Client: The site I'm interested in has a phenylalanine on a loop, beside strands bearing leucine and isoleucine. It belongs to the 5-oxoprolinase subunit PxpA from Gammaproteobacteria.

The target sequence is: MLINCDLGEGFGAWTMGPDAALLPLLDLANIACGFHAGDAHIMRATVAAAKRHGVRIGAHVGYPDLAGFGRRALPSSAEEVIDWTLYQWGALGGIARQQHVMPEYIKPHGALYHRLHQDIPTLEQWCQALKALPDRPALMLMAGPAGAQARACAEAHGFFVIAEAFADRSYEGSGQLRPRHLPNAVLADGQAMQAQVRSLQLGSLTVDGGQDIEIKAQTLCVHSDSAGAFDMASRLRAILET

The starting minibinder is: MSLILTEAEMRRAAREKGEFLLARLFAKVASGELDLTPDQIADSIARIQQQAGDIYEFLRLRNESLQ

Folding the sequences together gives this model.
Amino acid sequence: MLINCDLGEGFGAWTMGPDAALLPLLDLANIACGFHAGDAHIMRATVAAAKRHGVRIGAHVGYPDLAGFGRRALPSSAEEVIDWTLYQWGALGGIARQQHVMPEYIKPHGALYHRLHQDIPTLEQWCQALKALPDRPALMLMAGPAGAQARACAEAHGFFVIAEAFADRSYEGSGQLRPRHLPNAVLADGQAMQAQVRSLQLGSLTVDGGQDIEIKAQTLCVHSDSAGAFDMASRLRAILET
Amino acid sequence: MSLILTEAEMRRAAREKGEFLLARLFAKVASGELDLTPDQIADSIARIQQQAGDIYEFLRLRNESLQ
């Protein structure tokens, strides 16, 4: 089970989460590409730090919504979503290539993540456009029933899909994540997180009402913008080690 | 730089990850942060080897998708 985390989500002098402390704990770093967060300097520093720690990198692409951190759905065509993705992929690619690092995957951010899982016609066009890339990225998409249609669509276009589950987020009975604005959307209790990680290692999760849902994931996400993010990431790595 | 890795490159990436995690474990044991029995140390080494294997499998599957 690989550990992934969103990194490089500062802007200018602003920081988000303890990136330097998180890197030794990660396998995969989802690097913000300057739309929802990050900028050229932060991107370059984050790539360099990931390289020093042997952490593999992907593009964390979002809506052009710095003020909303890419968490607001923006009215947009499939063509606009494609162009924003290609722009951000190219930006990280250029910065990483100068350091002899190749980004290996795309993970959509926030409202764009939800859009691509819910709007299958847009996802179809998005995959068709990305398929033309000579350095074709893998696509990190949601594991379990909530991501099943999106993963099938991406696989039908020949993509390697990295199925992810969330170590530190509450799941609802549909297999969707509890919306961030609702109470208890983030697991702050280390015992609750440990129980969830152990279940995800077995390929399932018990949701509210005692129902089990199948969630087969190749990677577990921990969020850097949560209170105690370092402690949560440390706990996740320790659970996988012991 | 190529996205398609050789077998040797994939095995090296997995080995380097395993070595990093082992060094982290042993530093914690040496500092007294972890007080593990010999059996517990052996179990932890086996789990770290599994995590290194997960890196190799990720790279192998990615390679297959590019071919």

Consultant: That phenylalanine is the target's F160, near L2, L28 and I162. The binder meets this patch with its second helix, while its first helix lies by the target's P24, D27 and R237. Every structure and binding outcome here is computed, with nothing measured. Each variant is compared with the parent, the best design so far.

Client: Are the binder swaps K17Y, D54L and S65Y, taken together, neutral for binding?

Consultant: No, they're predicted to be very detrimental. In the parent, K17 forms a salt bridge with the target's D27 and hydrogen-bonds to its L26 backbone. D54 bonds to the target's M1 backbone, and S65 touches F160. The variant has no reliable placement, and the swaps can't be judged separately.

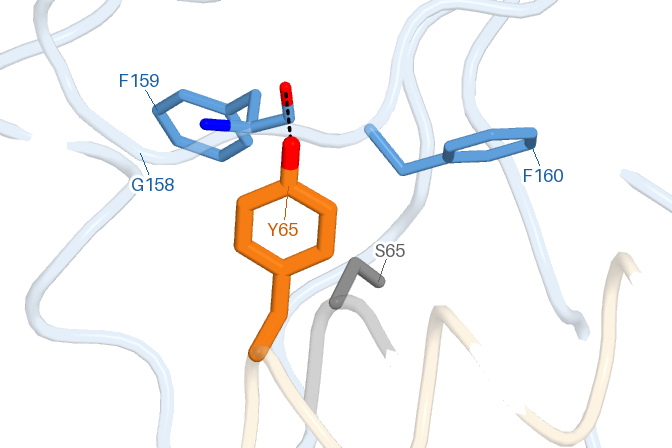
S65Y near the target's G158, F159 and F160, with the old side chain gray, the new one orange and target residues blue. Each close-up shows one of several predicted models, with close polar atoms joined by dashes; a bond that most other predictions lack is treated as absent in the text.

Client: How does F58W affect recognition of the target?

Consultant: Predicted recognition suffers badly. The binder's F58, on the second helix, nestles among the target's L2, L28, F160 and I162. Tryptophan may be too bulky there, though its own position is uncertain.

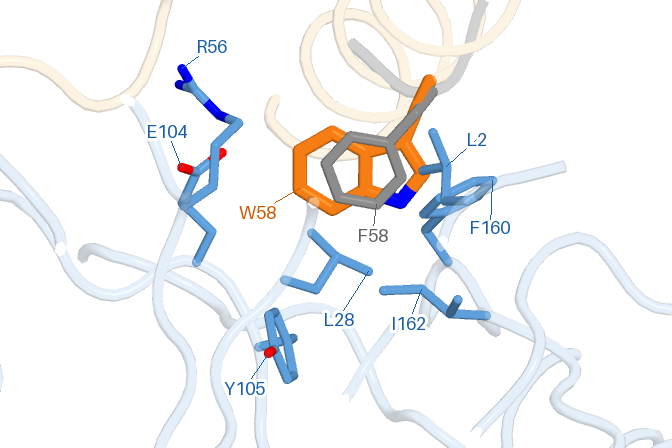
F58W among the target's L2, L28, F160 and I162.

Client: Is L3K with R47K and F58L an upgrade over the parent?

Consultant: No, it's a predicted downgrade, with no convincing fit. The binder's L3, in a loop, rests against the target's M102 and D135, and R47 bonds to the target's T242 backbone. Lysines might disturb either contact, so this says little about L58 itself.

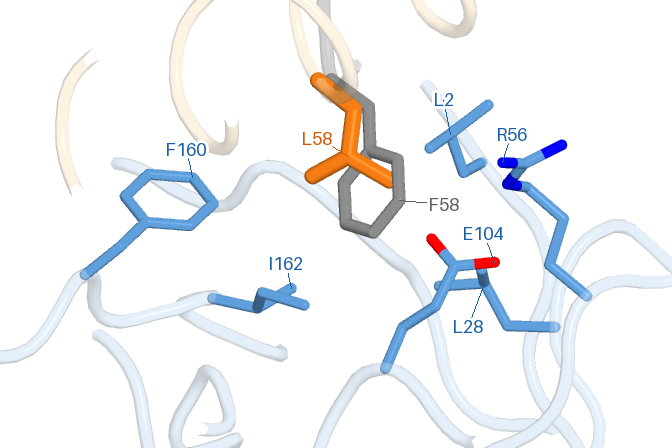
F58L with the target's L2, L28, F160 and I162.

Client: Is F58A predicted to be an improvement?

Consultant: No, a long step backward, and the docking becomes uncertain. Alanine's methyl group probably can't fill the hydrophobic space that the ring occupies.

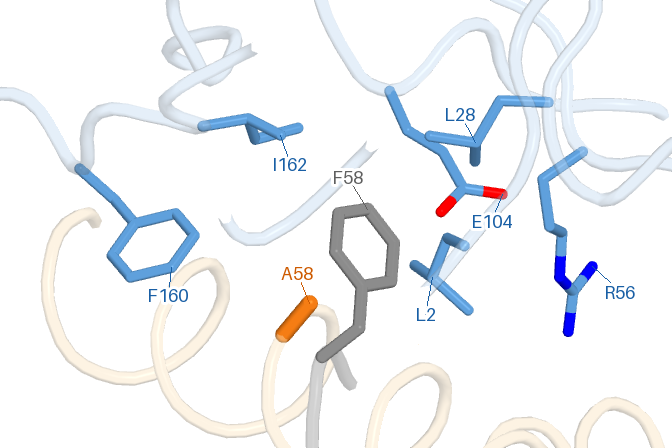
F58A beside the target's L2, L28, F160 and I162.

Client: What do K17G, S65N and L66S do to binding?

Consultant: They weaken predicted binding sharply, leaving no dependable arrangement. Glycine can't bridge to the target's D27 and may loosen the first helix. Serine also offers less surface than the binder's L66, which leans on the target's R136. Any of the swaps could contribute.

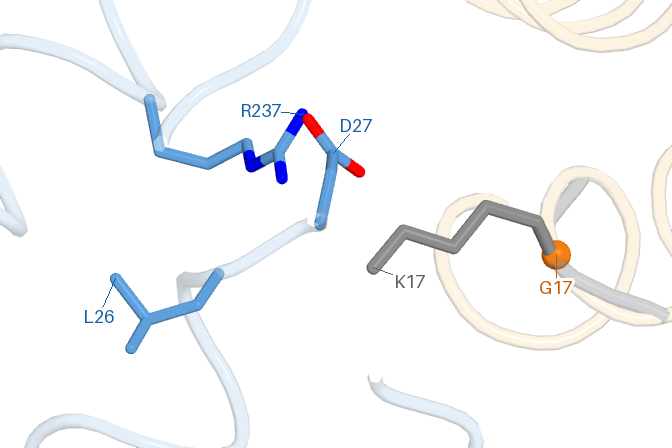
K17G, laid onto the parent's pose, near the target's L26, D27 and R237.

Client: Would the R47Q variant outcompete the parent?

Consultant: No, it's expected to lose heavily. The binder's R47, on the second helix, lies against the target's E241 and T242 and bonds to the latter's backbone. Glutamine avoids a nearby like charge, the target's R198, yet gives no trustworthy complex. Arginine's reach and charge may suit this acidic chain end.

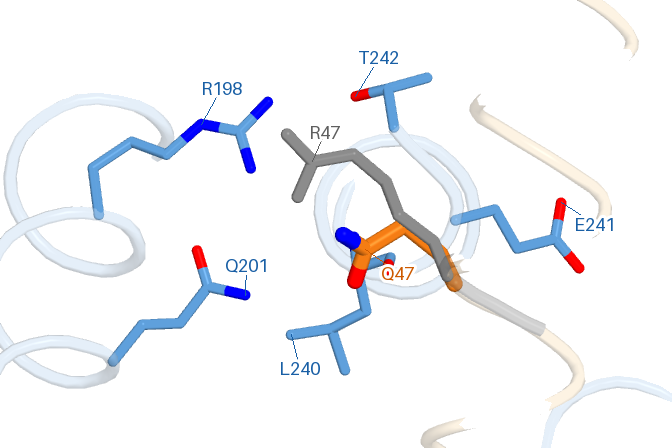
R47Q near the target's R198, E241 and T242.

Client: Is L61I a neutral change?

Consultant: No, it's predicted to be detrimental. The binder's L61 sits against the target's F160. Isoleucine branches closer to the backbone, which may suit the helix or that contact less well, but its placement is unresolved.

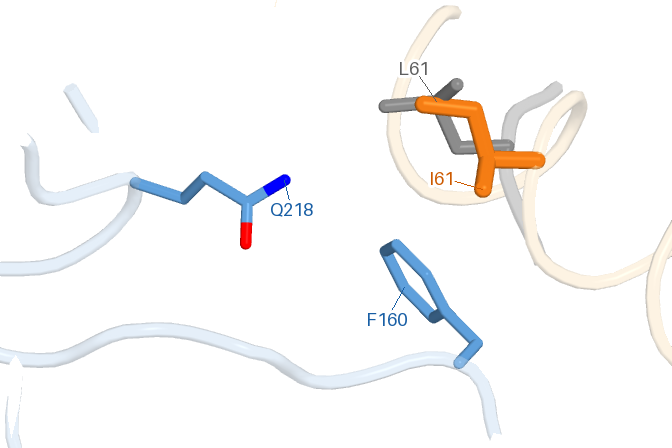
L61I next to the target's F160 and Q218.

Client: Help me understand the effect of I48Y on recognition.

Consultant: Recognition falls steeply in the prediction. The binder's I48 presses against the target's E241. A large, rigid ring might crowd that helix end, although no credible structure emerges to show it.

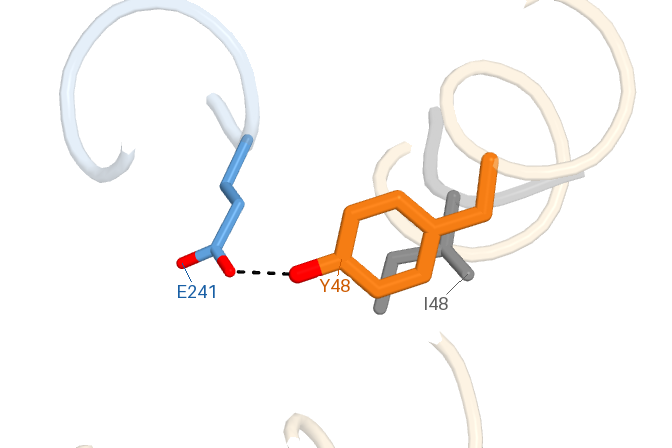
I48Y beside the target's E241.

Client: Is L61F an upgrade?

Consultant: No, it's a computed downgrade without a settled binding position. Aromatic rings can stack, but having the target's F160 nearby doesn't guarantee a workable angle. As with isoleucine, shape may matter more than hydrophobicity.

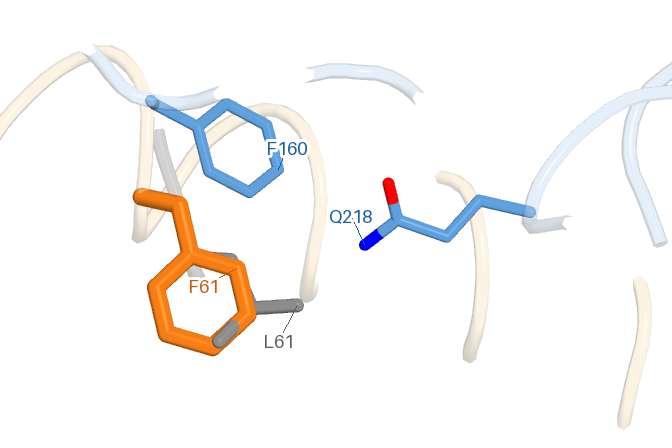
L61F with the target's F160 and Q218.

Client: Would you tell me whether R62M is predicted to improve on the parent?

Consultant: No, it's a step backward, and its fit is unclear. The binder's R62 lies along the target's E104 and F160 and hydrogen-bonds to the E104 backbone. Methionine keeps a long chain but has neither the donor groups nor the charge, which may explain the loss.

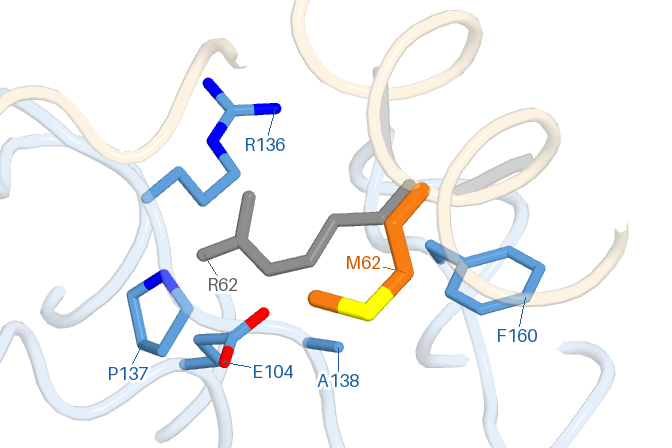
R62M near the target's E104, R136 and F160.

Client: What does F20E do to binding?

Consultant: It weakens modelled binding. The binder's F20, on the first helix, covers the target's P24. Proline's nonpolar ring presumably suits an aromatic face better than a carboxylate, though the variant can't be positioned with confidence.

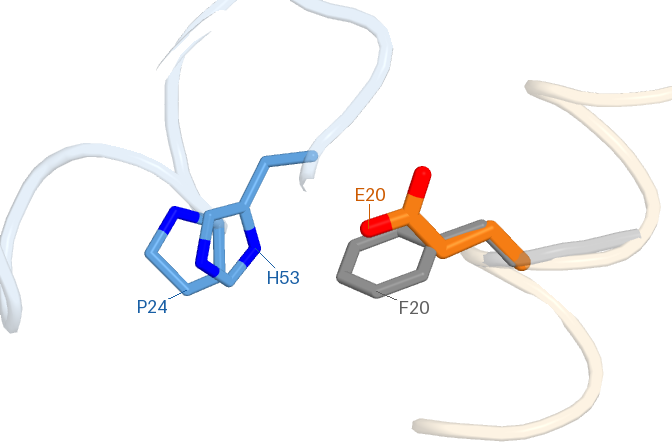
F20E by the target's P24 and H53.

Client: Would K17Q outcompete the parent?

Consultant: No, it's predicted to lose by a wide margin, with no firm docking. This swap isolates the lysine. Glutamine can donate hydrogen bonds but can't form a salt bridge with the target's D27, so charge seems important despite the target's positive R237 nearby.

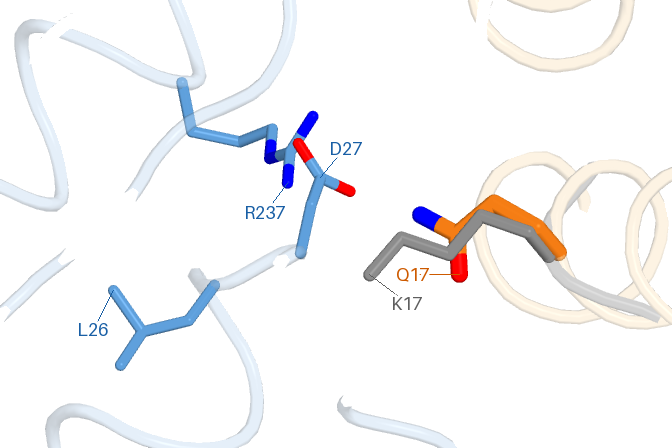
K17Q, overlaid on the parent's pose, with the target's L26, D27 and R237.

Client: Is the combination of K17I, I48E and L66M neutral?

Consultant: No, the prediction is strongly detrimental and the arrangement doubtful. The bridge to the target's D27 is again impossible, and E48 could put a negative charge against the target's E241. Methionine's effect beside the target's R136 can't be separated out.

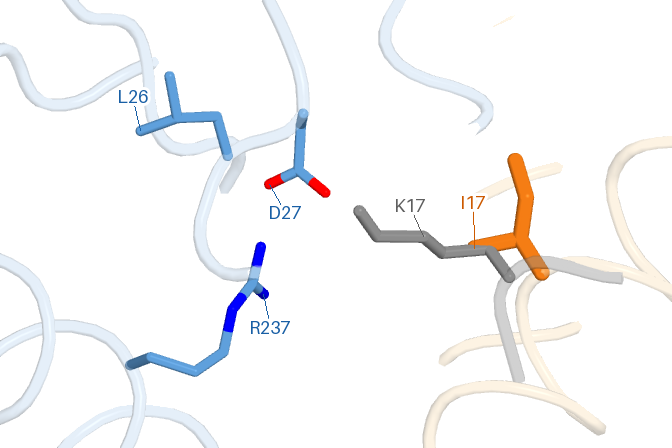
K17I, placed on the parent's pose, near the target's L26, D27 and R237.

Client: I wonder how Q51L, I55M and F58I together affect recognition.

Consultant: Predicted recognition suffers greatly. The binder's Q51 hydrogen-bonds to the target's R237 and L240 backbone, which a leucine side chain can't do. The other swaps reshape the surface meeting the target's L2. With no reliable complex, the cause stays open.

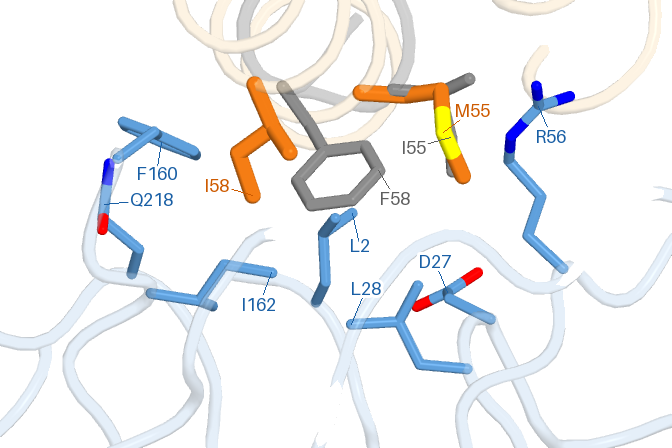
F58I and I55M around the target's L2, L28, F160 and I162.

Client: Is K17N an upgrade on the parent?

Consultant: No, it's a major predicted downgrade, again with uncertain placement. Asparagine is short and uncharged. Like every other replacement tried here, it lacks the positive charge that complements the target's D27.

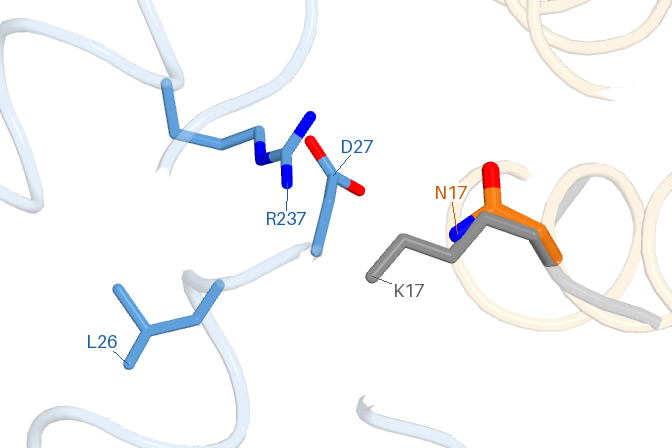
K17N, superimposed on the parent's pose, beside the target's L26, D27 and R237.

Client: Is Q51N predicted to be an improvement?

Consultant: Yes, an improvement, and it becomes the parent. The shorter amide gives up the target's L240, keeps the hydrogen bond to R237 and adds one to D27. Elsewhere, the binder's K17 now also lies against D27, and R62 bonds to the target's D135 backbone. The shorter reach may let the helix settle more comfortably.

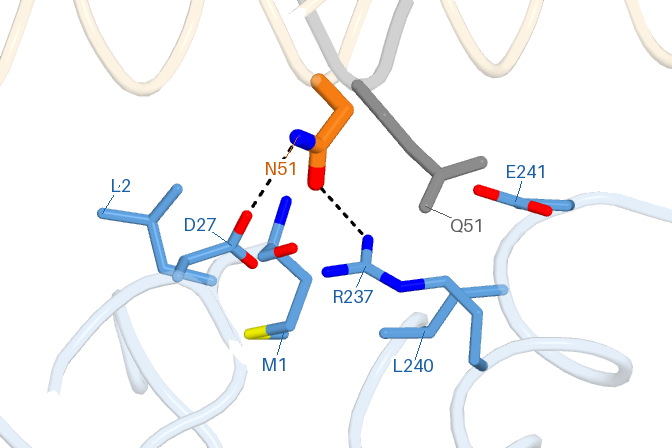
Q51N among the target's D27, R237 and L240.

Client: What do L21R, I55F and F58L do to this parent's binding?

Consultant: They strengthen predicted binding, so all are carried forward with N51. The binder's L21 only touches the target's R237. R21 keeps that contact despite the like charge, and adds a salt bridge to the target's E241 and a hydrogen bond to its P24 backbone.

F55 keeps isoleucine's contacts with the target's L2 and D27 and also reaches R56. L58 holds on to the target's L2, F160 and I162, trading E104 for L28. Meanwhile, N51 loses its bond to D27 and R62 its bond to D135, while K17 is no longer close to R237. A larger residue at 55 may complement a smaller one at 58, but no swap earns individual credit. F58L also appears in the earlier losing variant with L3K and R47K, so context seems to matter.

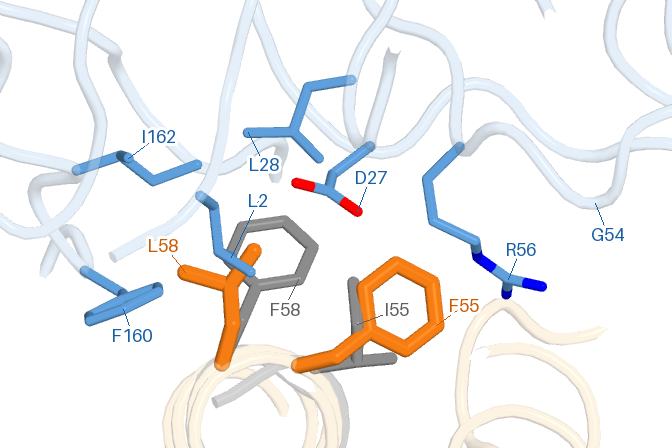
F58L and I55F with the target's L2, D27, L28, R56 and F160.

Client: Would L61R outcompete that new parent?

Consultant: Yes, the prediction suggests it would, so it's kept. Both leucine and arginine rest on the target's F160, so the contacts don't explain the gain. A flexible chain with a positive tip may suit the ring better than isoleucine or phenylalanine does, though those are swaps in an earlier parent.

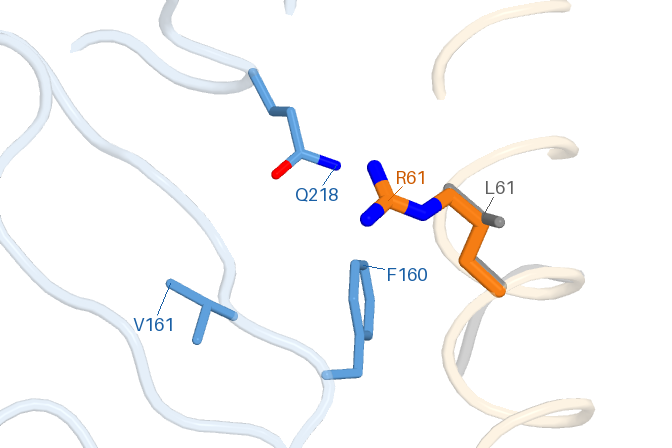
L61R beside the target's F160, V161 and Q218.

Client: Which design is best overall?

Consultant: That variant, carrying L21R, Q51N, I55F, F58L and L61R. It's predicted to bind far better than the start, with a confidently modelled interface. In it, the side of the interface around N51 has shifted: N51 now bonds to the target's M1 backbone, and the binder's S44 to the target's E241 backbone.

Its sequence is: MSLILTEAEMRRAAREKGEFRLARLFAKVASGELDLTPDQIADSIARIQQNAGDFYELLRRRNESLQ

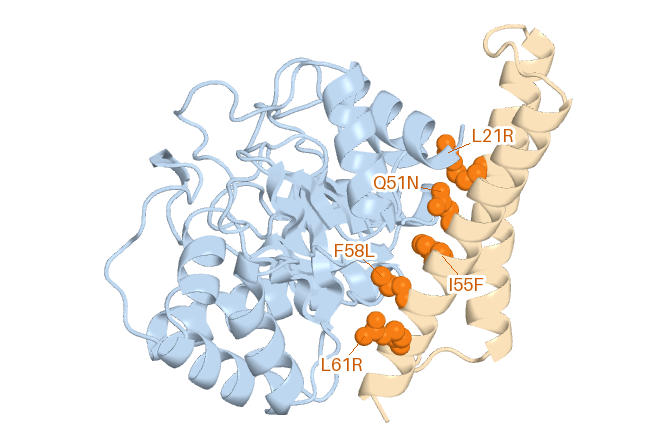
The whole final complex, with the target pale blue, the binder pale orange and side chains that differ from the start as orange spheres.

Client: So what does this target want from a binder?

Consultant: The predictions favor a well-fitted hydrophobic centre against the target's L2, L28, F160 and I162, supplied here by the binder's F55 and L58. Around it they favor positive side chains: K17 for the target's D27, R47 for its chain end, R61 and R62 around F160, and possibly R21 for E241. They also favor a short amide at binder position 51, a ring at 20 over the target's P24, and isoleucine at 48.

They disfavor uncharged replacements for K17, R47 or R62, tryptophan or alanine at 58, tyrosine at 48, glutamate at 20, and isoleucine or phenylalanine at 61.